Student: Uridine kinase from bacteria presents a chemically mixed site, with aromatic and aliphatic side chains among charged and polar ones, spread over helices and loops. How does an 84-residue minibinder cover the greasy parts while accommodating their polar neighbours?

The target sequence is: MDGAANTILSRISALNCGQKPVILAIDGRCASGKTTLAAKIQEKTRCGVIHMDDFFLRPEQRTKERLAQAGGNIDWERIKKEALEPIRANSAALYRPYDCHTQSFKEQIKIEPGPLIVFEGSYSCHPELFDLYDYHIFLSVEPEEQLRRILLRNGPQSAALFRERWIPMEENYFNSLQIAERCELCFEFTFKARL

The starting binder is: MRELTERELAILRSLYEFIEKHPELIREEAFEKYLEAAREAGMSEEAREAAEELWKRYGKLVAEMLQAGYTAEEAVEFLRRANQ

Computed backbone of the complex, before any changes:
Amino acid sequence: MDGAANTILSRISALNCGQKPVILAIDGRCASGKTTLAAKIQEKTRCGVIHMDDFFLRPEQRTKERLAQAGGNIDWERIKKEALEPIRANSAALYRPYDCHTQSFKEQIKIEPGPLIVFEGSYSCHPELFDLYDYHIFLSVEPEEQLRRILLRNGPQSAALFRERWIPMEENYFNSLQIAERCELCFEFTFKARL
Amino acid sequence: MRELTERELAILRSLYEFIEKHPELIREEAFEKYLEAAREAGMSEEAREAAEELWKRYGKLVAEMLQAGYTAEEAVEFLRRANQ
Repeated sequence: MDGAANTILSRISALNCGQKPVILAIDGRCASGKTTLAAKIQEKTRCGVIHMDDFFLRPEQRTKERLAQAGGNIDWERIKKEALEPIRANSAALYRPYDCHTQSFKEQIKIEPGPLIVFEGSYSCHPELFDLYDYHIFLSVEPEEQLRRILLRNGPQSAALFRERWIPMEENYFNSLQIAERCELCFEFTFKARL
Repeated sequence: MRELTERELAILRSLYEFIEKHPELIREEAFEKYLEAAREAGMSEEAREAAEELWKRYGKLVAEMLQAGYTAEEAVEFLRRANQ
């Protein structure tokens, strides 16, 4: 994973115009290592990171029609207005993460603009957001390994929920909108064999 | 993995339906309001104790299913399958 972070940073440095912030999107399959990659980049650059998991739909947005839309499962409207547009305008992102387990907003957080800002999570490259980023990364994982990682991370009942609902929603988004094909770089990380 | 009884599934269904109808409540507050409503509707002490144990074990999964857009029918069928 360090090699991927170094490759990304090399490509981003080629985009740097000195005074313009670089905004990087890391999209990809759940359990592909997106959060870990973003953390590695942050460790090397001290960039701000905005997580798509903070922007789940509120109950009033969770209509059957919205959830059926390719990419509809994320509050891209809040991401755009509260984070992405402010950062592009060299202003701080000010937003309250949404906690889907309590169905409530958390305390407001502030992400200052800077030379690099990372948006990470499935749905980052939603069509309404895509052109607002400067560079786009896609992380993938083989289906069986994806489920294995989810099982270990979240347990068997959540893994069944991912298989039945979350993964199909993601695949519809990736396939309907050709997300991986639109990204400048794609990675797939393999973990070592387990006992 | 212990199978859920039809009684337990019925309790989980009624809990899911209640929370679905009250999306403005936080998870813990929703469960408390559910218990108040169920008591007023004649819930036995036995059923209350069962509901508390089921909430402890399944409350997070209920919230996840709500987030994923499951209907009450879909959620009950999921729970029936996931415990077989």

Tutor: Each step alters the best binder so far, called the template, and is compared with it. All structures and effects here come from computational prediction, not measurement.

Student: What does L66M do, in the binder's third helix?

Tutor: It is predicted to boost binding, so M66 enters the template. L66 makes a backbone hydrogen bond to target R62, whereas methionine only grazes that residue. The contacts don't explain the gain.

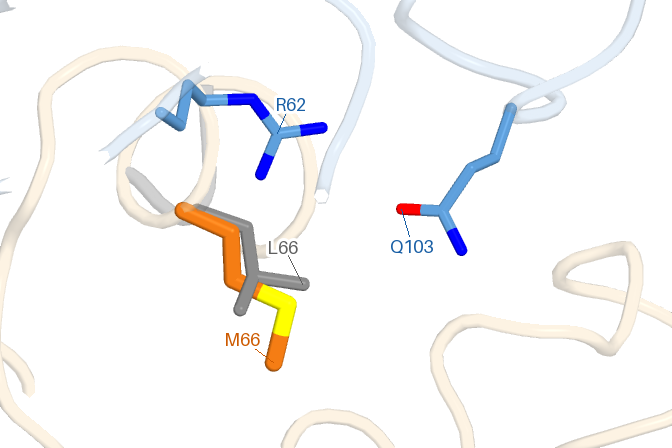
L66M beside target R62 and Q103, with the old side chain gray, the new one orange and target residues blue. The close-ups each come from a single predicted structure, whose polar contacts are dashed; the discussion ignores those that don't recur across predictions.

Student: And A63G, in the same helix?

Tutor: That ranks lower, and alanine stays. Its methyl group rests against target H101, while glycine holds no steady contact, although binder I26 now meets target S104. Losing the methyl probably costs packing, and glycine may also loosen the helix.

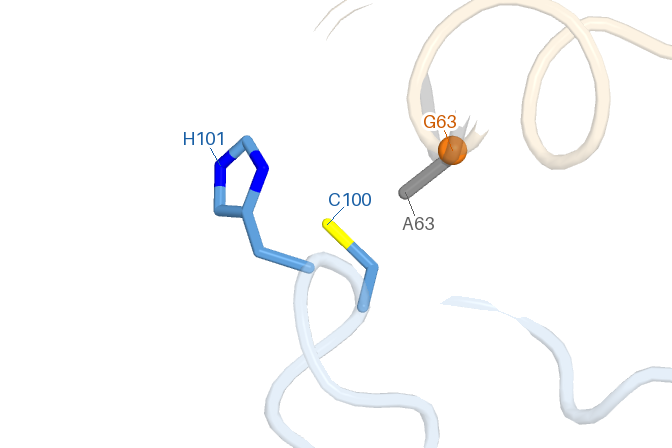
A63G with target C100 and H101.

Student: What about shortening position 66 with M66A?

Tutor: It scores far below the template. Alanine brushes target R62 and Q103, and binder L25 loses its backbone hydrogen bond to Q103. Methionine itself hardly touches the target, so its contribution may be indirect.

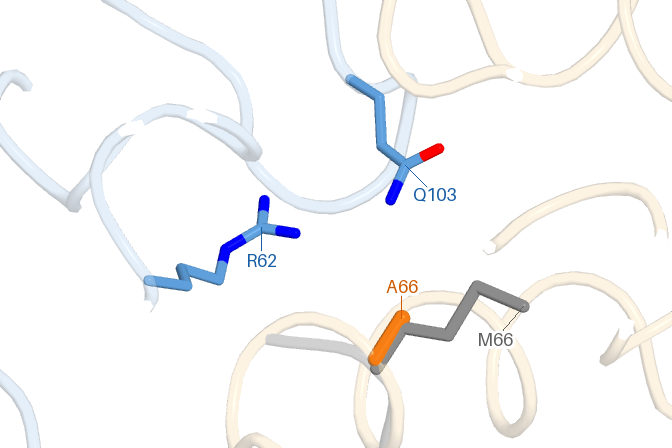
M66A near target R62 and Q103.

Student: How does Q67H fare, one position along?

Tutor: It is predicted to diminish binding. Q67 nestles among target F56, R62, C100 and W166 and hydrogen-bonds to the backbone of target L57. Histidine keeps the packing but bonds to R62 instead, and binder E64 loses its hydrogen bond to target H101. The flexible amide may reach that backbone more easily than histidine can.

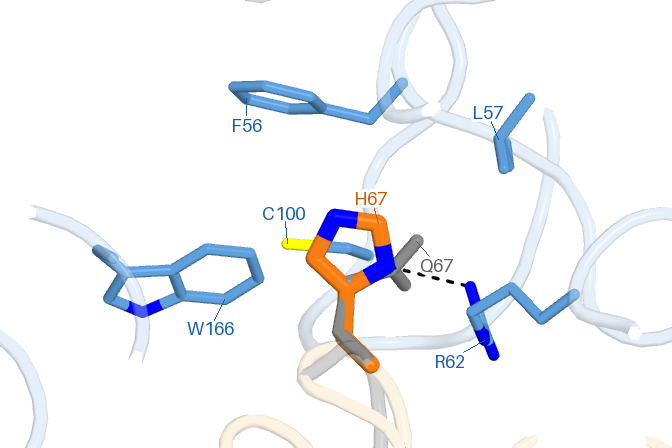
Q67H among target F56, L57, R62, C100 and W166.

Student: Suppose we combine I26H+K60Y+R81Y, in a loop and the third and fourth helices?

Tutor: The combination ranks far lower. In the template, I26 skims target T102, Q103 and S104, K60 lies against target H101, and R81 forms a salt bridge with target E164. The variant cannot be placed reliably, so its contacts are unknown and no single change can be blamed.

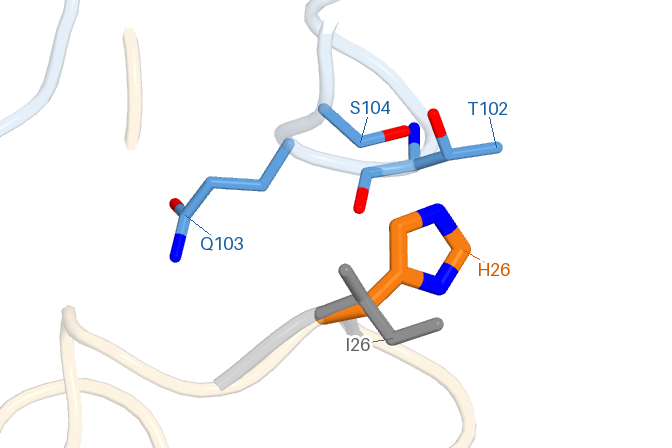
I26H, overlaid on the template's pose, with target T102, Q103 and S104.

Student: And R27A+A63E+N83A, in the second, third and fourth helices?

Tutor: This scores far below the template, with no dependable binding arrangement. The changes remove R27's side chain, which contacts the target loop from H101 to Q103, put a larger, charged group where A63 meets H101, and trim N83, which grazes target Q157. Their effects can't be separated here.

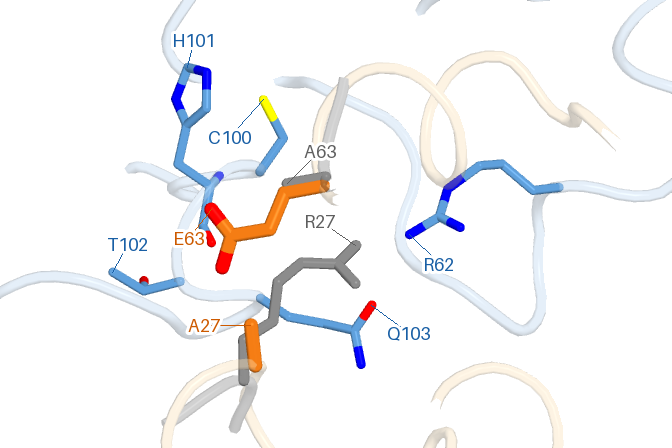
R27A+A63E, laid onto the template's pose, near target R62, H101, T102 and Q103.

Student: What does A63Q do alone?

Tutor: It is predicted to diminish binding sharply, and the binder's placement becomes uncertain. The space alanine occupies against target H101 may be too tight for glutamine.

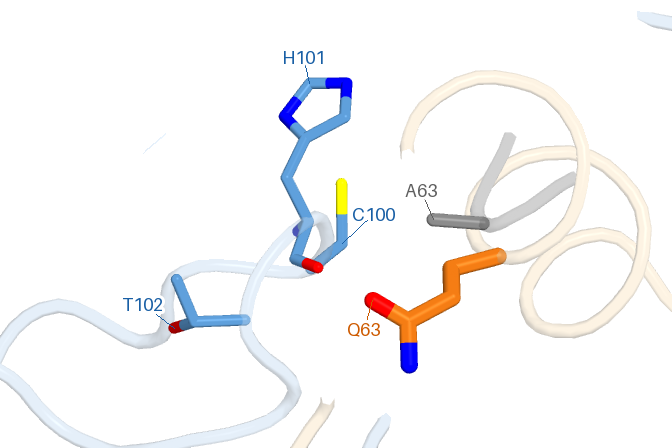
A63Q, superimposed on the template's pose, with target C100, H101 and T102.

Student: What about Y70Q, in the loop after the third helix?

Tutor: It ranks lower. Tyrosine lies across target L161, E164 and R165 and hydrogen-bonds to E164, while glutamine barely reaches L161 and R165. Binder I26 gains contact with target S104, but that apparently doesn't replace what is lost.

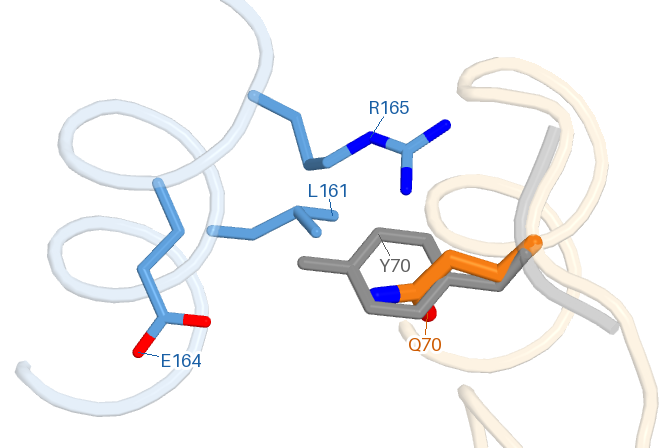
Y70Q with target L161, E164 and R165.

Student: How about the loop change L25M joined to two in the third helix, L25M+A63Q+E64D?

Tutor: That scores far below the template and yields no trustworthy pose. Beforehand, L25's backbone bonds to target Q103, A63 touches target H101, and E64 hydrogen-bonds to target H101 and S158. A63Q alone does similar damage, so we learn little about the other two.

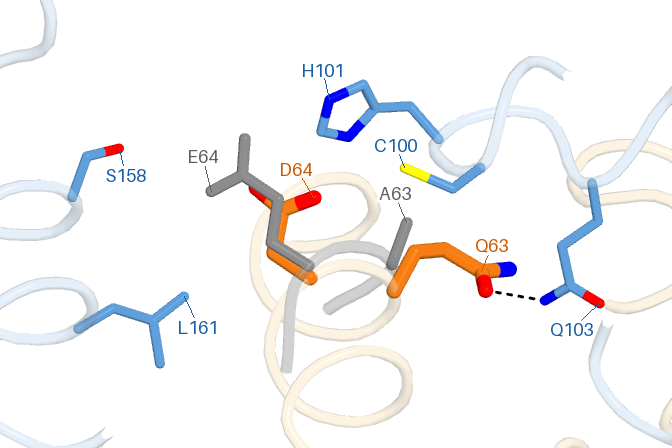
E64D+A63Q near target H101, Q103, S158 and L161.

Student: What happens with I26S+R27N+Y70D?

Tutor: It ranks higher, and all three changes join the template. S26, like isoleucine, only skims the target. N27 keeps arginine's hydrogen bonds to the backbones of target H101 and T102, gives up the one to Q103, and no longer holds a positive charge near target R62. D70 trades tyrosine's packing and hydrogen bond for a salt bridge with target R165.

Elsewhere, binder E64 gains packing against target L161, while binder L25 loses its bond to Q103, and binder A68 and E74 lose their polar links to R165. Better charge matching plausibly helps, and could explain why aspartate is accommodated at 70 when glutamine costs something, but no change is isolated.

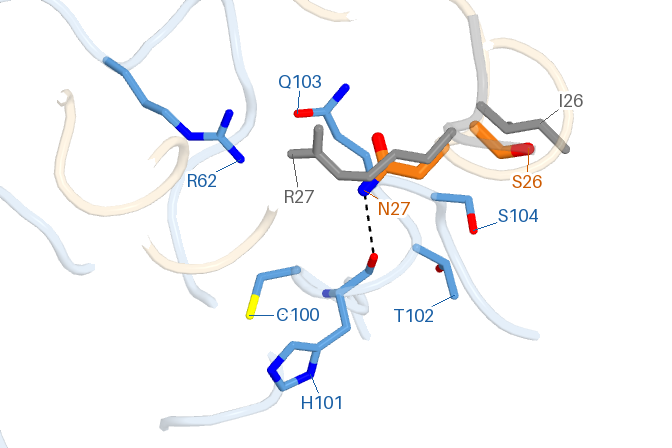
R27N+I26S beside target R62 and the loop from C100 to S104.

Student: What does a hydrophobic change, A63L, do on this template?

Tutor: It is predicted to diminish binding greatly. Leucine keeps alanine's contact with target H101 and adds Q103, and binder Q67 gains packing against target R62, but binder N83 loses its hydrogen bond to target Q157. Taken with glycine and glutamine, this suggests that a methyl group is the size that fits.

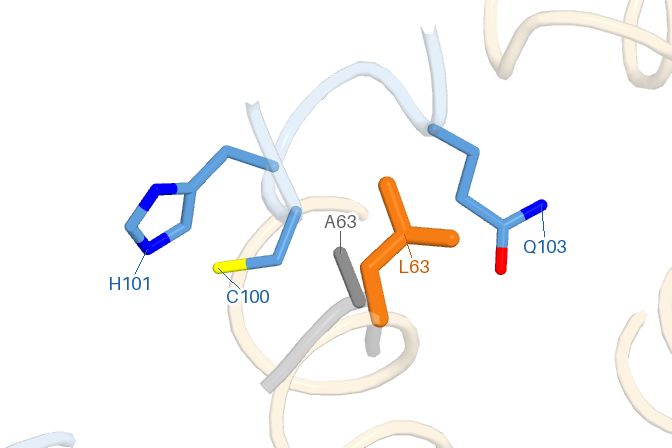
A63L with target C100, H101 and Q103.

Student: And K60L+Q67Y+N83Q?

Tutor: The trio scores below the template. L60 leans on target H101 as lysine does. Y67 keeps the bond to target L57's backbone, packs more widely, and hydrogen-bonds to target N73 in place of R62. Q83 lacks asparagine's bond to target Q157, while the backbones of binder P23 and L25 gain bonds to target Q103. Added contacts don't guarantee improvement, and the change responsible is unclear.

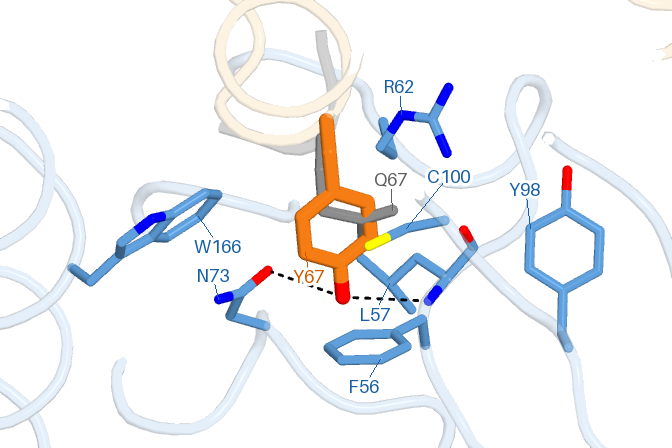
Q67Y among target F56, L57, R62, N73 and W166.

Student: What about F78A, in the fourth helix?

Tutor: It ranks much lower. The phenyl ring covers target A160, L161 and E164, whereas alanine makes no lasting contact. Binder L25 gains a backbone bond to target Q103, but uncovering that helical surface probably costs far more.

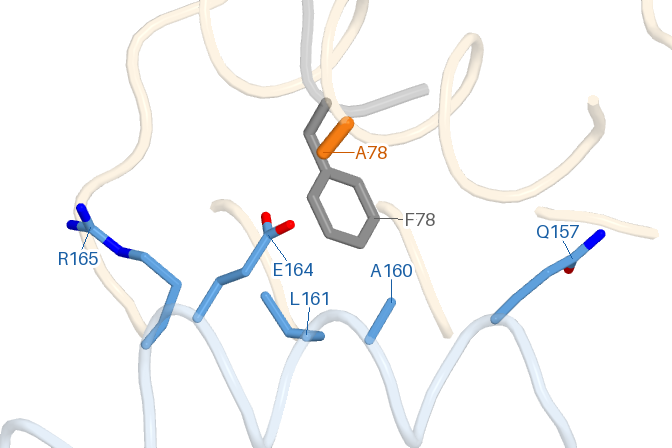
F78A facing target A160, L161 and E164.

Student: How does M66R turn out?

Tutor: It is predicted to diminish binding. Methionine just brushes target R62 and Q103. Arginine hydrogen-bonds to Q103, as the backbones of binder P23 and L25 now do, but brings positive charge close to R62. Repulsion may outweigh the new bonds.

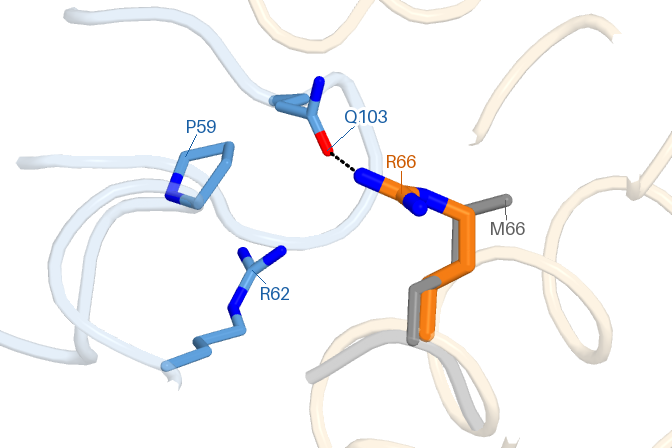
M66R with target P59, R62 and Q103.

Student: And R81A?

Tutor: That scores below the template. R81 pairs with target E164, and alanine has no steady partner. The salt bridge seems worth having, even though it puts arginine near the like charge of target R165.

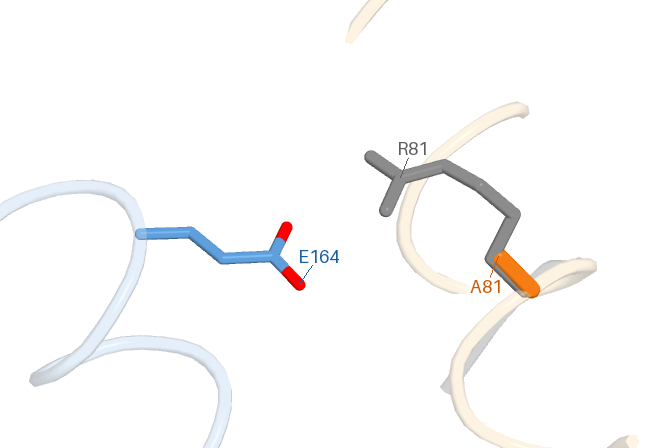
R81A opposite target E164.

Student: What if we reverse a charge with E64R?

Tutor: The design ranks far lower. Arginine still lies against target H101 and L161, and reaches F162, but glutamate's hydrogen bond to H101 disappears. Binder K60 also leaves H101, and binder Q67 loses its bonds to target L57 and R62. The longer, positive side chain appears to unsettle its neighbours.

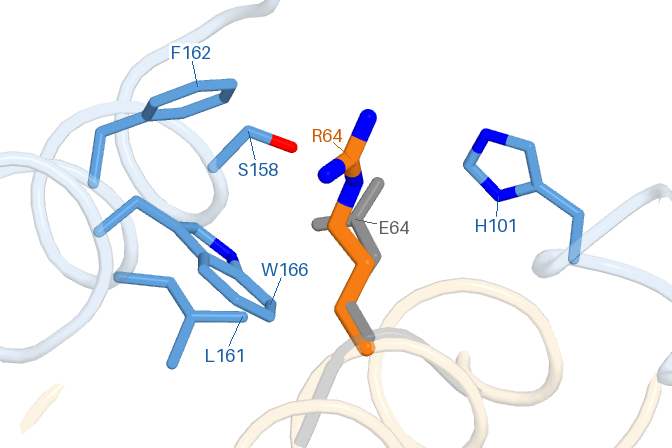
E64R among target H101, L161, F162 and W166.

Student: What does A68L do, toward the end of the third helix?

Tutor: It is predicted to boost binding and is kept. Alanine touches target R165 and W166. Leucine extends that to target L161 and M169, and its backbone bonds to R165. Binder E64 shifts from L161 to pack against and hydrogen-bond with W166, while binder Q67 loses contact with target C100. Leucine probably fills hydrophobic space that alanine leaves open.

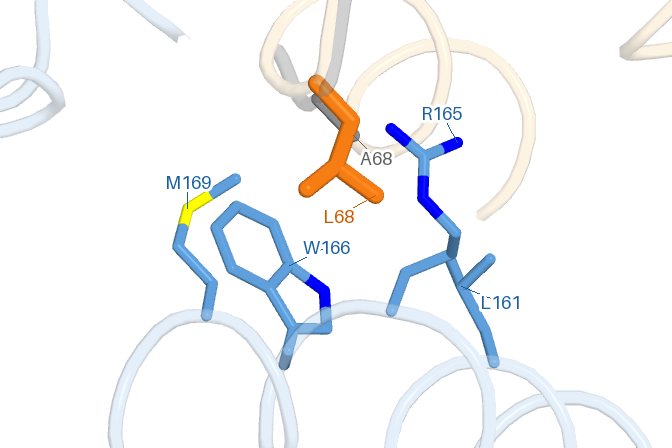
A68L with target L161, R165, W166 and M169.

Student: Which design is best overall?

Tutor: The one carrying I26S+R27N+L66M+A68L+Y70D, which ranks far higher than the start and has a confidently predicted interface.

Its sequence is: MRELTERELAILRSLYEFIEKHPELSNEEAFEKYLEAAREAGMSEEAREAAEELWKRYGKLVAEMMQLGDTAEEAVEFLRRANQ

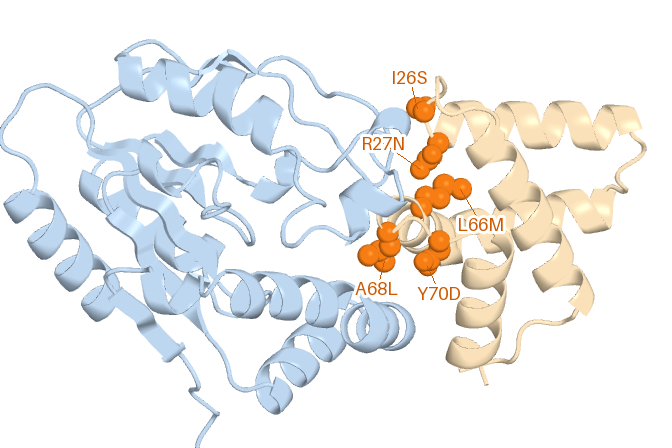
The final complex, with the target pale blue, the binder pale orange and side chains that differ from the start as orange spheres.

Student: So what does this target want from a binder?

Tutor: The predictions favor substantial hydrophobic side chains against the target's helical patch: leucine at binder position 68, reaching L161, W166 and M169, and phenylalanine at 78, covering A160 and L161. Alongside them, they favor specific polar partners, with binder E64 bonding to target H101 and W166, and binder Q67 to target R62 and the L57 backbone. Position 63 does best with alanine, and 66 with methionine, though the latter remains unexplained.

Around that core, they favor complementary charge, with binder R81 against target E164. Binder D70 against target R165 and a neutral N27 along the target's loop fit this pattern, though their support comes only from a combined step. What they disfavor is glycine or bulk at 63, arginine at 64 or 66, histidine at 67, glutamine at 70, and trimming 66, 78 or 81 to alanine.